Mutating an antibody Fv against the antitoxin YefM

The starting design was an antibody Fv modelled against YefM, an antitoxin from Streptomyces coelicolor. Loops from both antibody chains lay across the target's helices and an intervening loop.

Target sequence: MSITASEARQNLFPLIEQVNEDHAPVHITSRKGNAVLMSEEDFTAWTETVHLLRSPRNARRLLDSIAEAEAGDATEHDLIDPDAERA

Starting design: VH: QVQLQQSGPRLVRPSQTLSLTCAISGDFVGALFTRWSWIRQSPSRGLEWLGRTLYARRWDNKYAVSVESRITVNPDTSRNQFTLQLNSVTPEDTALYYCARGPDFFTGARYFAYWGQGTLVTVSS VL: QSALTQPASVSGSPGQSITISCTGTSSDNIGIMSVHWYQQHPDKAPKVLLYENSKRPSGVSSRFSGSKSGNTASLTISGLQAEDQADYHCQSYVPKIRYVFGGGTKLTVL

Numbering is sequential along each chain, and residues without a chain label belong to the target. The heavy chain covered the loop from His23 to Pro25 and the helix around Trp46, while the light chain met Asn11, Gln18 and Glu21. Both reached Met1 and Asp22. All structures and outcomes here were computed, not measured. Each design was made from, and compared with, the best so far, called the template.

The first design changed heavy-chain arginine 52 and light-chain arginine 98 to histidine. The former had grazed Glu21, Asp22 and His23, and the latter had formed a salt bridge with Glu21. Taken together, the mutations appeared to disfavor predicted binding. No reliable pose emerged to explain why.

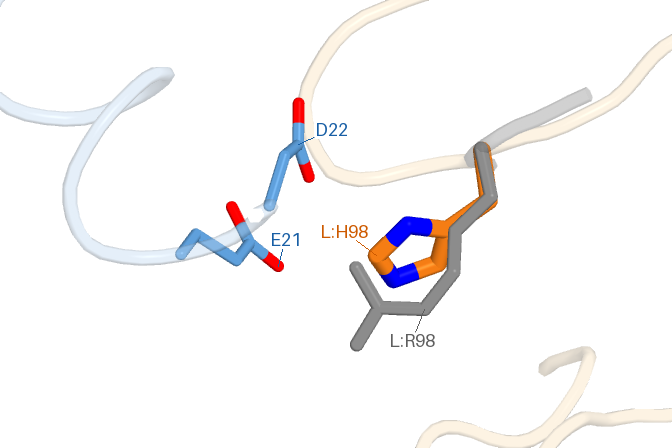
Light-chain arginine 98 (old side chain, gray) to histidine (new, orange), with target Glu21 and Asp22 (blue). These views use one predicted model apiece and draw its polar contacts as dashes; the description keeps to bonds found in a majority of the models.

Next came heavy-chain arginine 35 to lysine and light-chain methionine 33 to glutamine. The arginine had hydrogen-bonded to the backbone of Asp22 and His23, and the methionine had rested against Met1 and Gln18. The pair was expected to strengthen binding, and this design became the template. Lysine kept the backbone bonds and added a salt bridge to Asp22, while glutamine stayed against Met1 and hydrogen-bonded to Gln18. Better polar pairing may have helped, though neither mutation was tested alone.

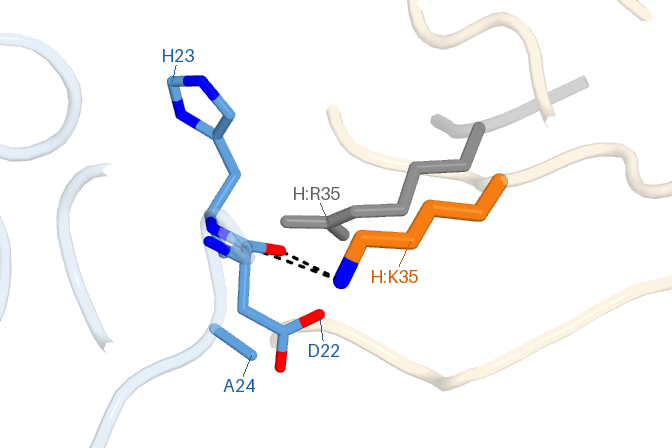
Heavy-chain arginine 35 to lysine, with target Asp22, His23 and Ala24.

Light-chain isoleucine 32, which touched Met1, Ile3, Glu7, Asn11 and Leu15, was changed to leucine. This variant was a slightly better predicted binder than the template and replaced it. Leucine lay against just Glu7 and Asn11, so its shape, branching farther from the backbone, perhaps mattered more than breadth of contact.

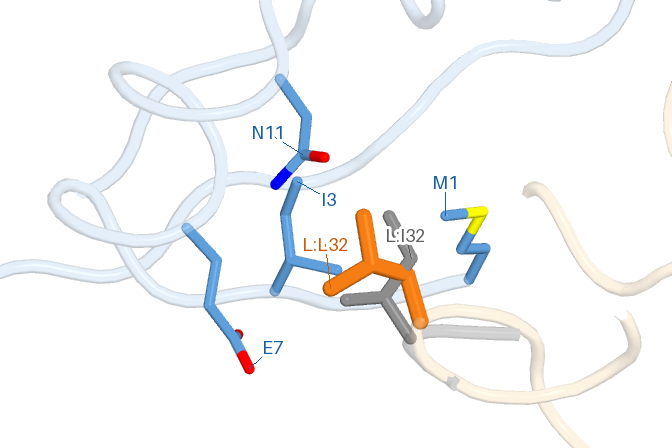
Light-chain isoleucine 32 to leucine, overlaid in the new pose, with target Met1, Ile3, Glu7 and Asn11.

Light-chain lysine 96, salt-bridged to Glu17, was changed to tyrosine. On its own, the mutation appeared neutral for predicted binding and was not kept. A backbone hydrogen bond linked the tyrosine to Glu21, and heavy-chain Lys35 replaced heavy-chain Arg110 as the charged partner of Asp22. Gains and losses may have cancelled.

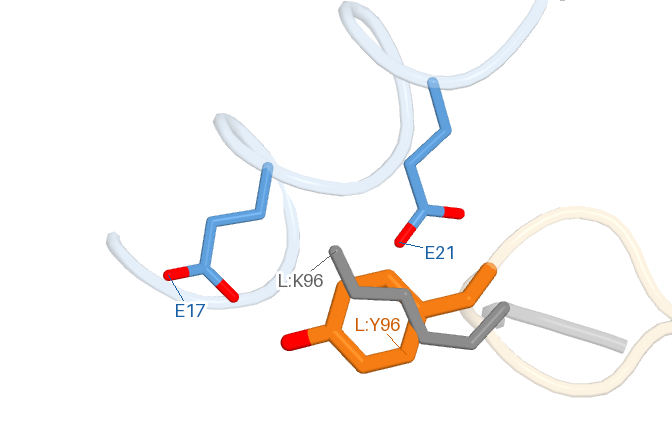
Light-chain lysine 96 to tyrosine, overlaid in the new pose, with target Glu17 and Glu21.

Another design changed heavy-chain leucine 32 to glutamine, phenylalanine 33 to lysine, threonine 107 to glutamine and arginine 110 to asparagine. The first two had lain along the Trp46 helix, the threonine had bonded to His27, and the arginine had engaged Met1, Asp22, Ala24 and Pro25. Binding was expected to stay about the same, and the template stood. Both glutamines made only glancing contact, lysine touched Asp42, and asparagine hydrogen-bonded to Asp22. A salt bridge from heavy-chain Lys35 to Asp22 possibly offset the losses.

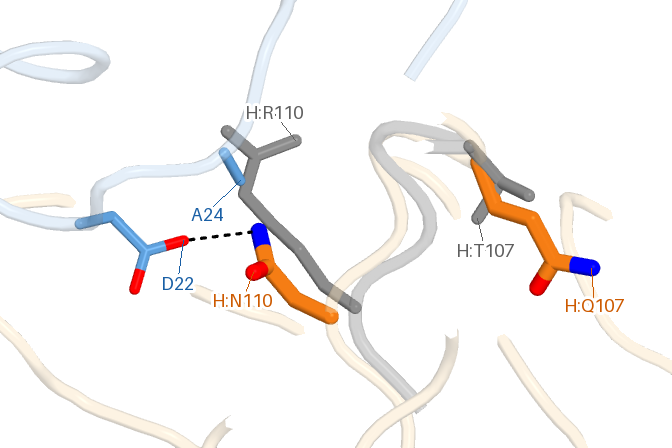
Heavy-chain arginine 110 to asparagine and threonine 107 to glutamine, overlaid in the new pose, with target Asp22 and Ala24.

Heavy-chain alanine 56 to valine was combined with light-chain asparagine 29 to aspartate, proline 95 to leucine and arginine 98 to glycine. The alanine had brushed Ala45 and the proline Gln18; the asparagine had no regular partner, and the arginine had paired with Glu21. The variant was modelled as a slightly better binder and became the template. Leucine settled against Pro14, Glu17 and Gln18, while the other new residues made little or no contact. Its larger nonpolar surface, with a new hydrogen bond from light-chain Tyr93 to Glu21, may have outweighed the lost salt bridge.

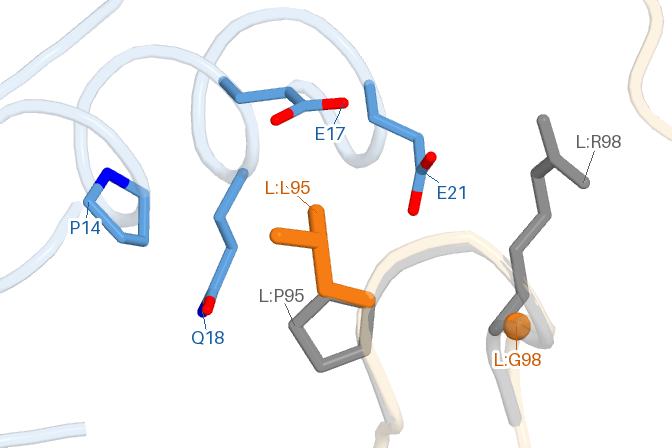
Light-chain proline 95 to leucine and arginine 98 to glycine, overlaid in the new pose, with target Pro14, Glu17, Gln18 and Glu21.

Then came heavy-chain valine 56 to alanine with light-chain aspartate 29 to asparagine, leucine 32 to isoleucine and leucine 95 to proline. Only the leucines had made firm contact, around Glu7 and Pro14 respectively. Together, the mutations appeared to disfavor predicted binding and were dropped. Isoleucine reached Met1 and Leu15, but proline merely skimmed the helix, and heavy-chain Arg58 lost its salt bridge to Glu41. Those losses plausibly contributed.

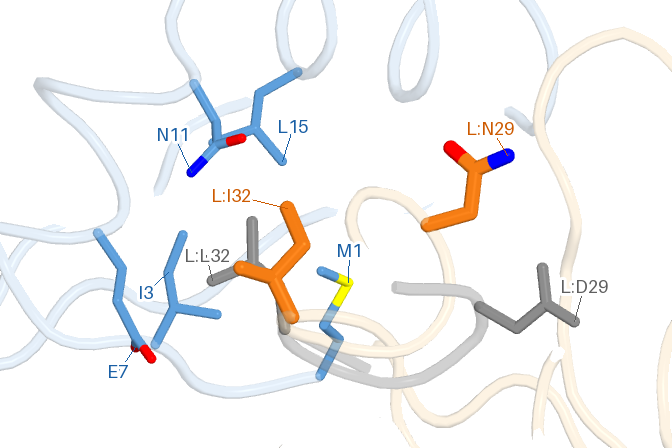
Light-chain leucine 32 to isoleucine and aspartate 29 to asparagine, with target Met1, Ile3, Glu7, Asn11 and Leu15.

Heavy-chain phenylalanine 28 to serine and proline 103 to alanine altered two residues with no lasting target contact. The pair was predicted to strengthen binding and was carried forward. Neither new residue engaged the target, but heavy-chain Phe105 gained contact with His23 and Ala24, and heavy-chain Phe106 gained a backbone hydrogen bond to His27, although bonds to Asp22 were lost. Removing a rigid proline may have let that loop settle, but the serine's share is unknown.

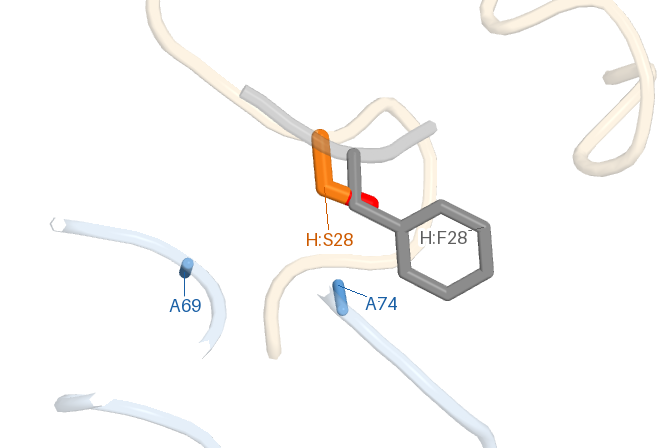
Heavy-chain phenylalanine 28 to serine, with target Ala69 and Ala74.

Heavy-chain lysine 35, hydrogen-bonded to the Asp22 backbone, was changed to valine. The variant was about as good a predicted binder as the template, which stayed. The new residue lost touch with the target, while heavy-chain Val56 gained contact with His23 and Asp42. The lysine's bond thus seemed dispensable.

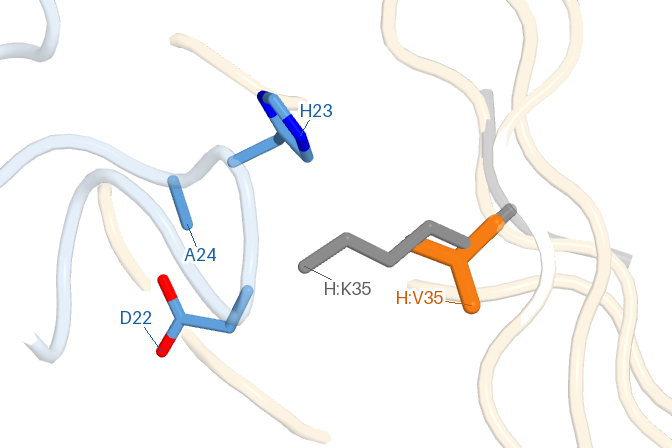
Heavy-chain lysine 35 to valine, with target Asp22, His23 and Ala24.

The next design changed heavy-chain leucine 32 to phenylalanine, lysine 35 to histidine, leucine 54 to phenylalanine and arginine 58 to lysine. In order, these had grazed Ala45 and Thr49, bonded to Asp22, leaned on His23 and salt-bridged Glu41. As a group, the mutations appeared to disfavor computed binding and were discarded. Histidine bonded to the backbone of Asp22 and His23, and the phenylalanines added no new partners. Lysine scarcely reached Glu41, suggesting that the lost salt bridge was part of the cost.

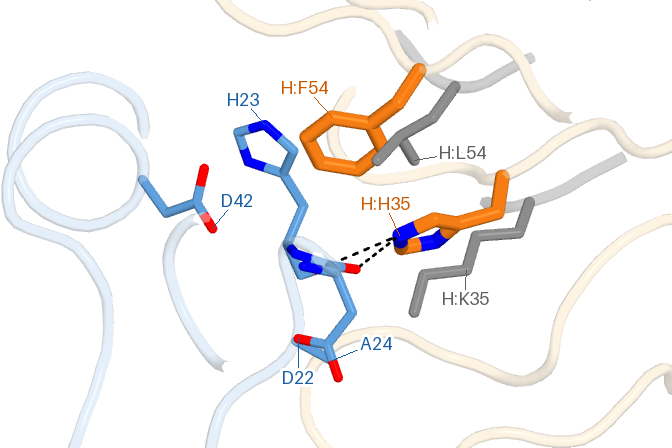
Heavy-chain lysine 35 to histidine and leucine 54 to phenylalanine, with target Asp22, His23, Ala24 and Asp42.

Heavy-chain arginine 52, hydrogen-bonded to the Glu21 backbone, was changed to asparagine. This was expected to leave binding essentially unchanged and was not adopted. The shorter side chain lost contact, but new hydrogen bonds to His23 from heavy-chain Lys35 and Asp60 may have compensated.

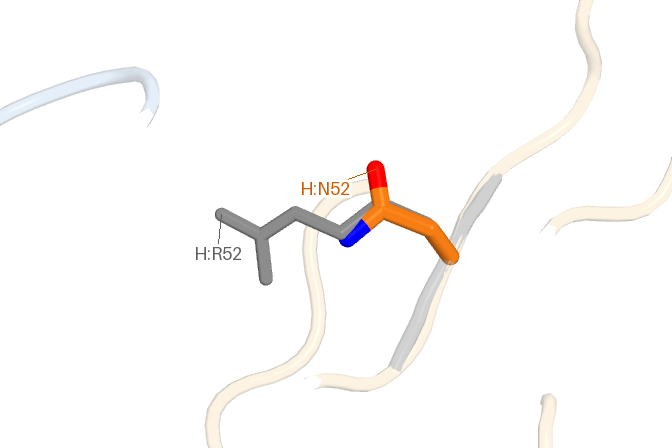
Heavy-chain arginine 52 to asparagine, overlaid in the new pose, with no target residue near enough to draw.

Heavy-chain alanine 103 to proline was paired with light-chain leucine 32 to isoleucine. The alanine had no stable partner, and the leucine had touched Glu7 and Asn11. The variant was a worse predicted binder than the template and was set aside. Isoleucine added Met1 and Leu15, and proline stayed off the target, but heavy-chain Phe105 lost His23 and Ala24. This fitted an indirect effect of proline on the loop, without isolating it.

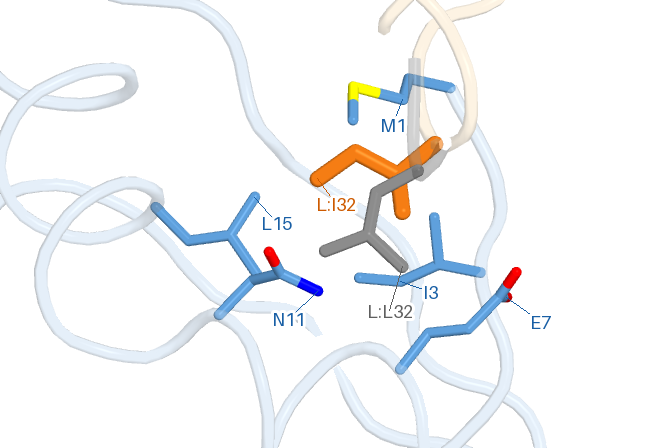
Light-chain leucine 32 to isoleucine, with target Met1, Ile3, Glu7, Asn11 and Leu15.

Light-chain lysine 55 to glutamate came with light-chain valine 94 to isoleucine. The lysine had made no consistent contact, and the valine had brushed Glu21. Jointly, they appeared neutral for predicted binding and were not kept. Both replacements remained just as peripheral, which probably explained the result.

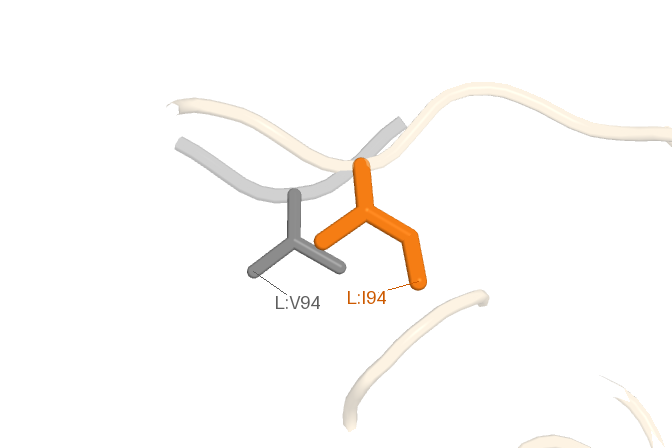
Light-chain valine 94 to isoleucine, with no target residue near enough to draw.

Light-chain glutamate 52, hydrogen-bonded to the Met1 backbone, was changed to methionine. The mutation was expected to weaken binding, so the template stood. Methionine rested against Met1 without the bond, and heavy-chain Phe105 lost Ala24. Nonpolar contact was apparently a poor substitute for a carboxylate accepting a hydrogen bond.

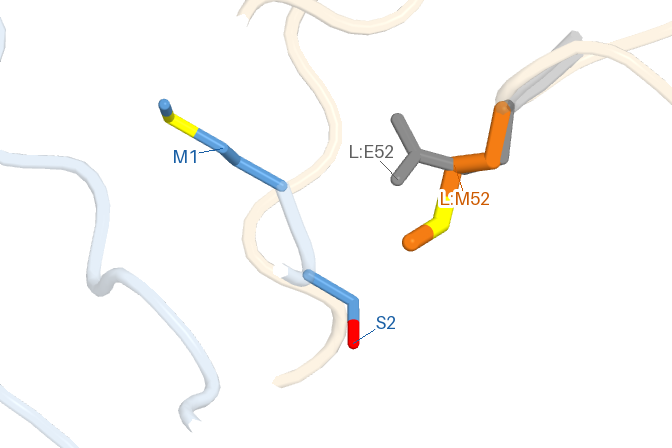
Light-chain glutamate 52 to methionine, with target Met1 and Ser2.

Heavy-chain leucine 32 to tyrosine accompanied heavy-chain phenylalanine 33 to arginine. The leucine had skimmed Ala45 and Thr49, and the phenylalanine had covered Asp42, Ala45 and Trp46. The variant was modelled as a worse binder than the template and was dropped. Both new residues touched Trp46 and bonded to the helix backbone, but heavy-chain Phe105 lost Met38 and heavy-chain Phe106 lost Trp46. The new bonds probably did not repay the disturbed hydrophobic packing.

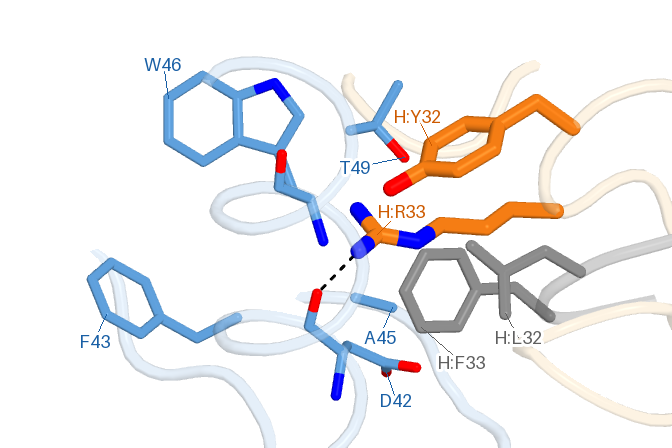
Heavy-chain phenylalanine 33 to arginine and leucine 32 to tyrosine, with target Asp42, Phe43, Ala45, Trp46 and Thr49.

Light-chain lysine 55, which lacked a regular target partner, was changed to glutamate alone. By itself, the mutation appeared neutral for predicted binding and was not adopted. Glutamate found no partner either, so the charge there seemed to matter little.

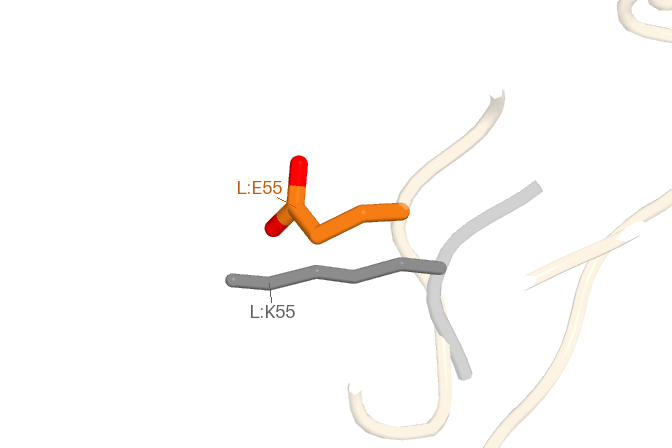
Light-chain lysine 55 to glutamate, with no target residue near enough to draw.

The best design was the template established by heavy-chain Ser28 and Ala103. It also carried heavy-chain Lys35 and Val56, and light-chain Asp29, Leu32, Gln33, Leu95 and Gly98. It was predicted to bind far better than the start, with moderate confidence in the modelled interface.

Best design: VH: QVQLQQSGPRLVRPSQTLSLTCAISGDSVGALFTKWSWIRQSPSRGLEWLGRTLYVRRWDNKYAVSVESRITVNPDTSRNQFTLQLNSVTPEDTALYYCARGADFFTGARYFAYWGQGTLVTVSS VL: QSALTQPASVSGSPGQSITISCTGTSSDDIGLQSVHWYQQHPDKAPKVLLYENSKRPSGVSSRFSGSKSGNTASLTISGLQAEDQADYHCQSYVLKIGYVFGGGTKLTVL

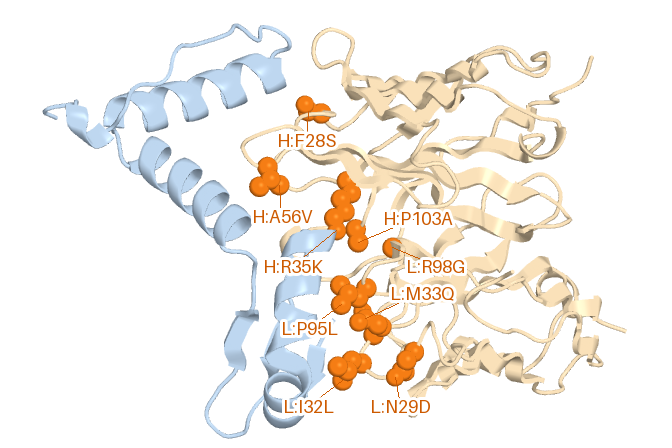
The final complex, with the target pale blue, the binder pale orange and side chains that differ from the start as orange spheres.

The predictions favor a binder that lays aromatic rings, here heavy-chain Phe33, Phe105 and Phe106, over the His23 loop, Met38 and Trp46. Around them, heavy-chain Arg57, Arg58 and Arg110 paired with acidic Glu48, Glu41 and Asp22, although the last was replaceable in one combination. On the light chain, the predictions favor leucines at 32 and 95 against the helical surface from Glu7 to Gln18, glutamine at 33 facing Gln18, and glutamate at 52 facing the Met1 backbone. Of these, only light-chain positions 32 and 52 were tested singly.

They disfavor methionine at light-chain 52, paired histidines at heavy-chain 52 and light-chain 98, and combinations that restore proline at heavy-chain 103 or light-chain 95, break the Glu41 salt bridge or loosen the aromatic packing. Heavy-chain 35 and 52 and light-chain 55 and 96 each tolerated a substitution and appear less demanding.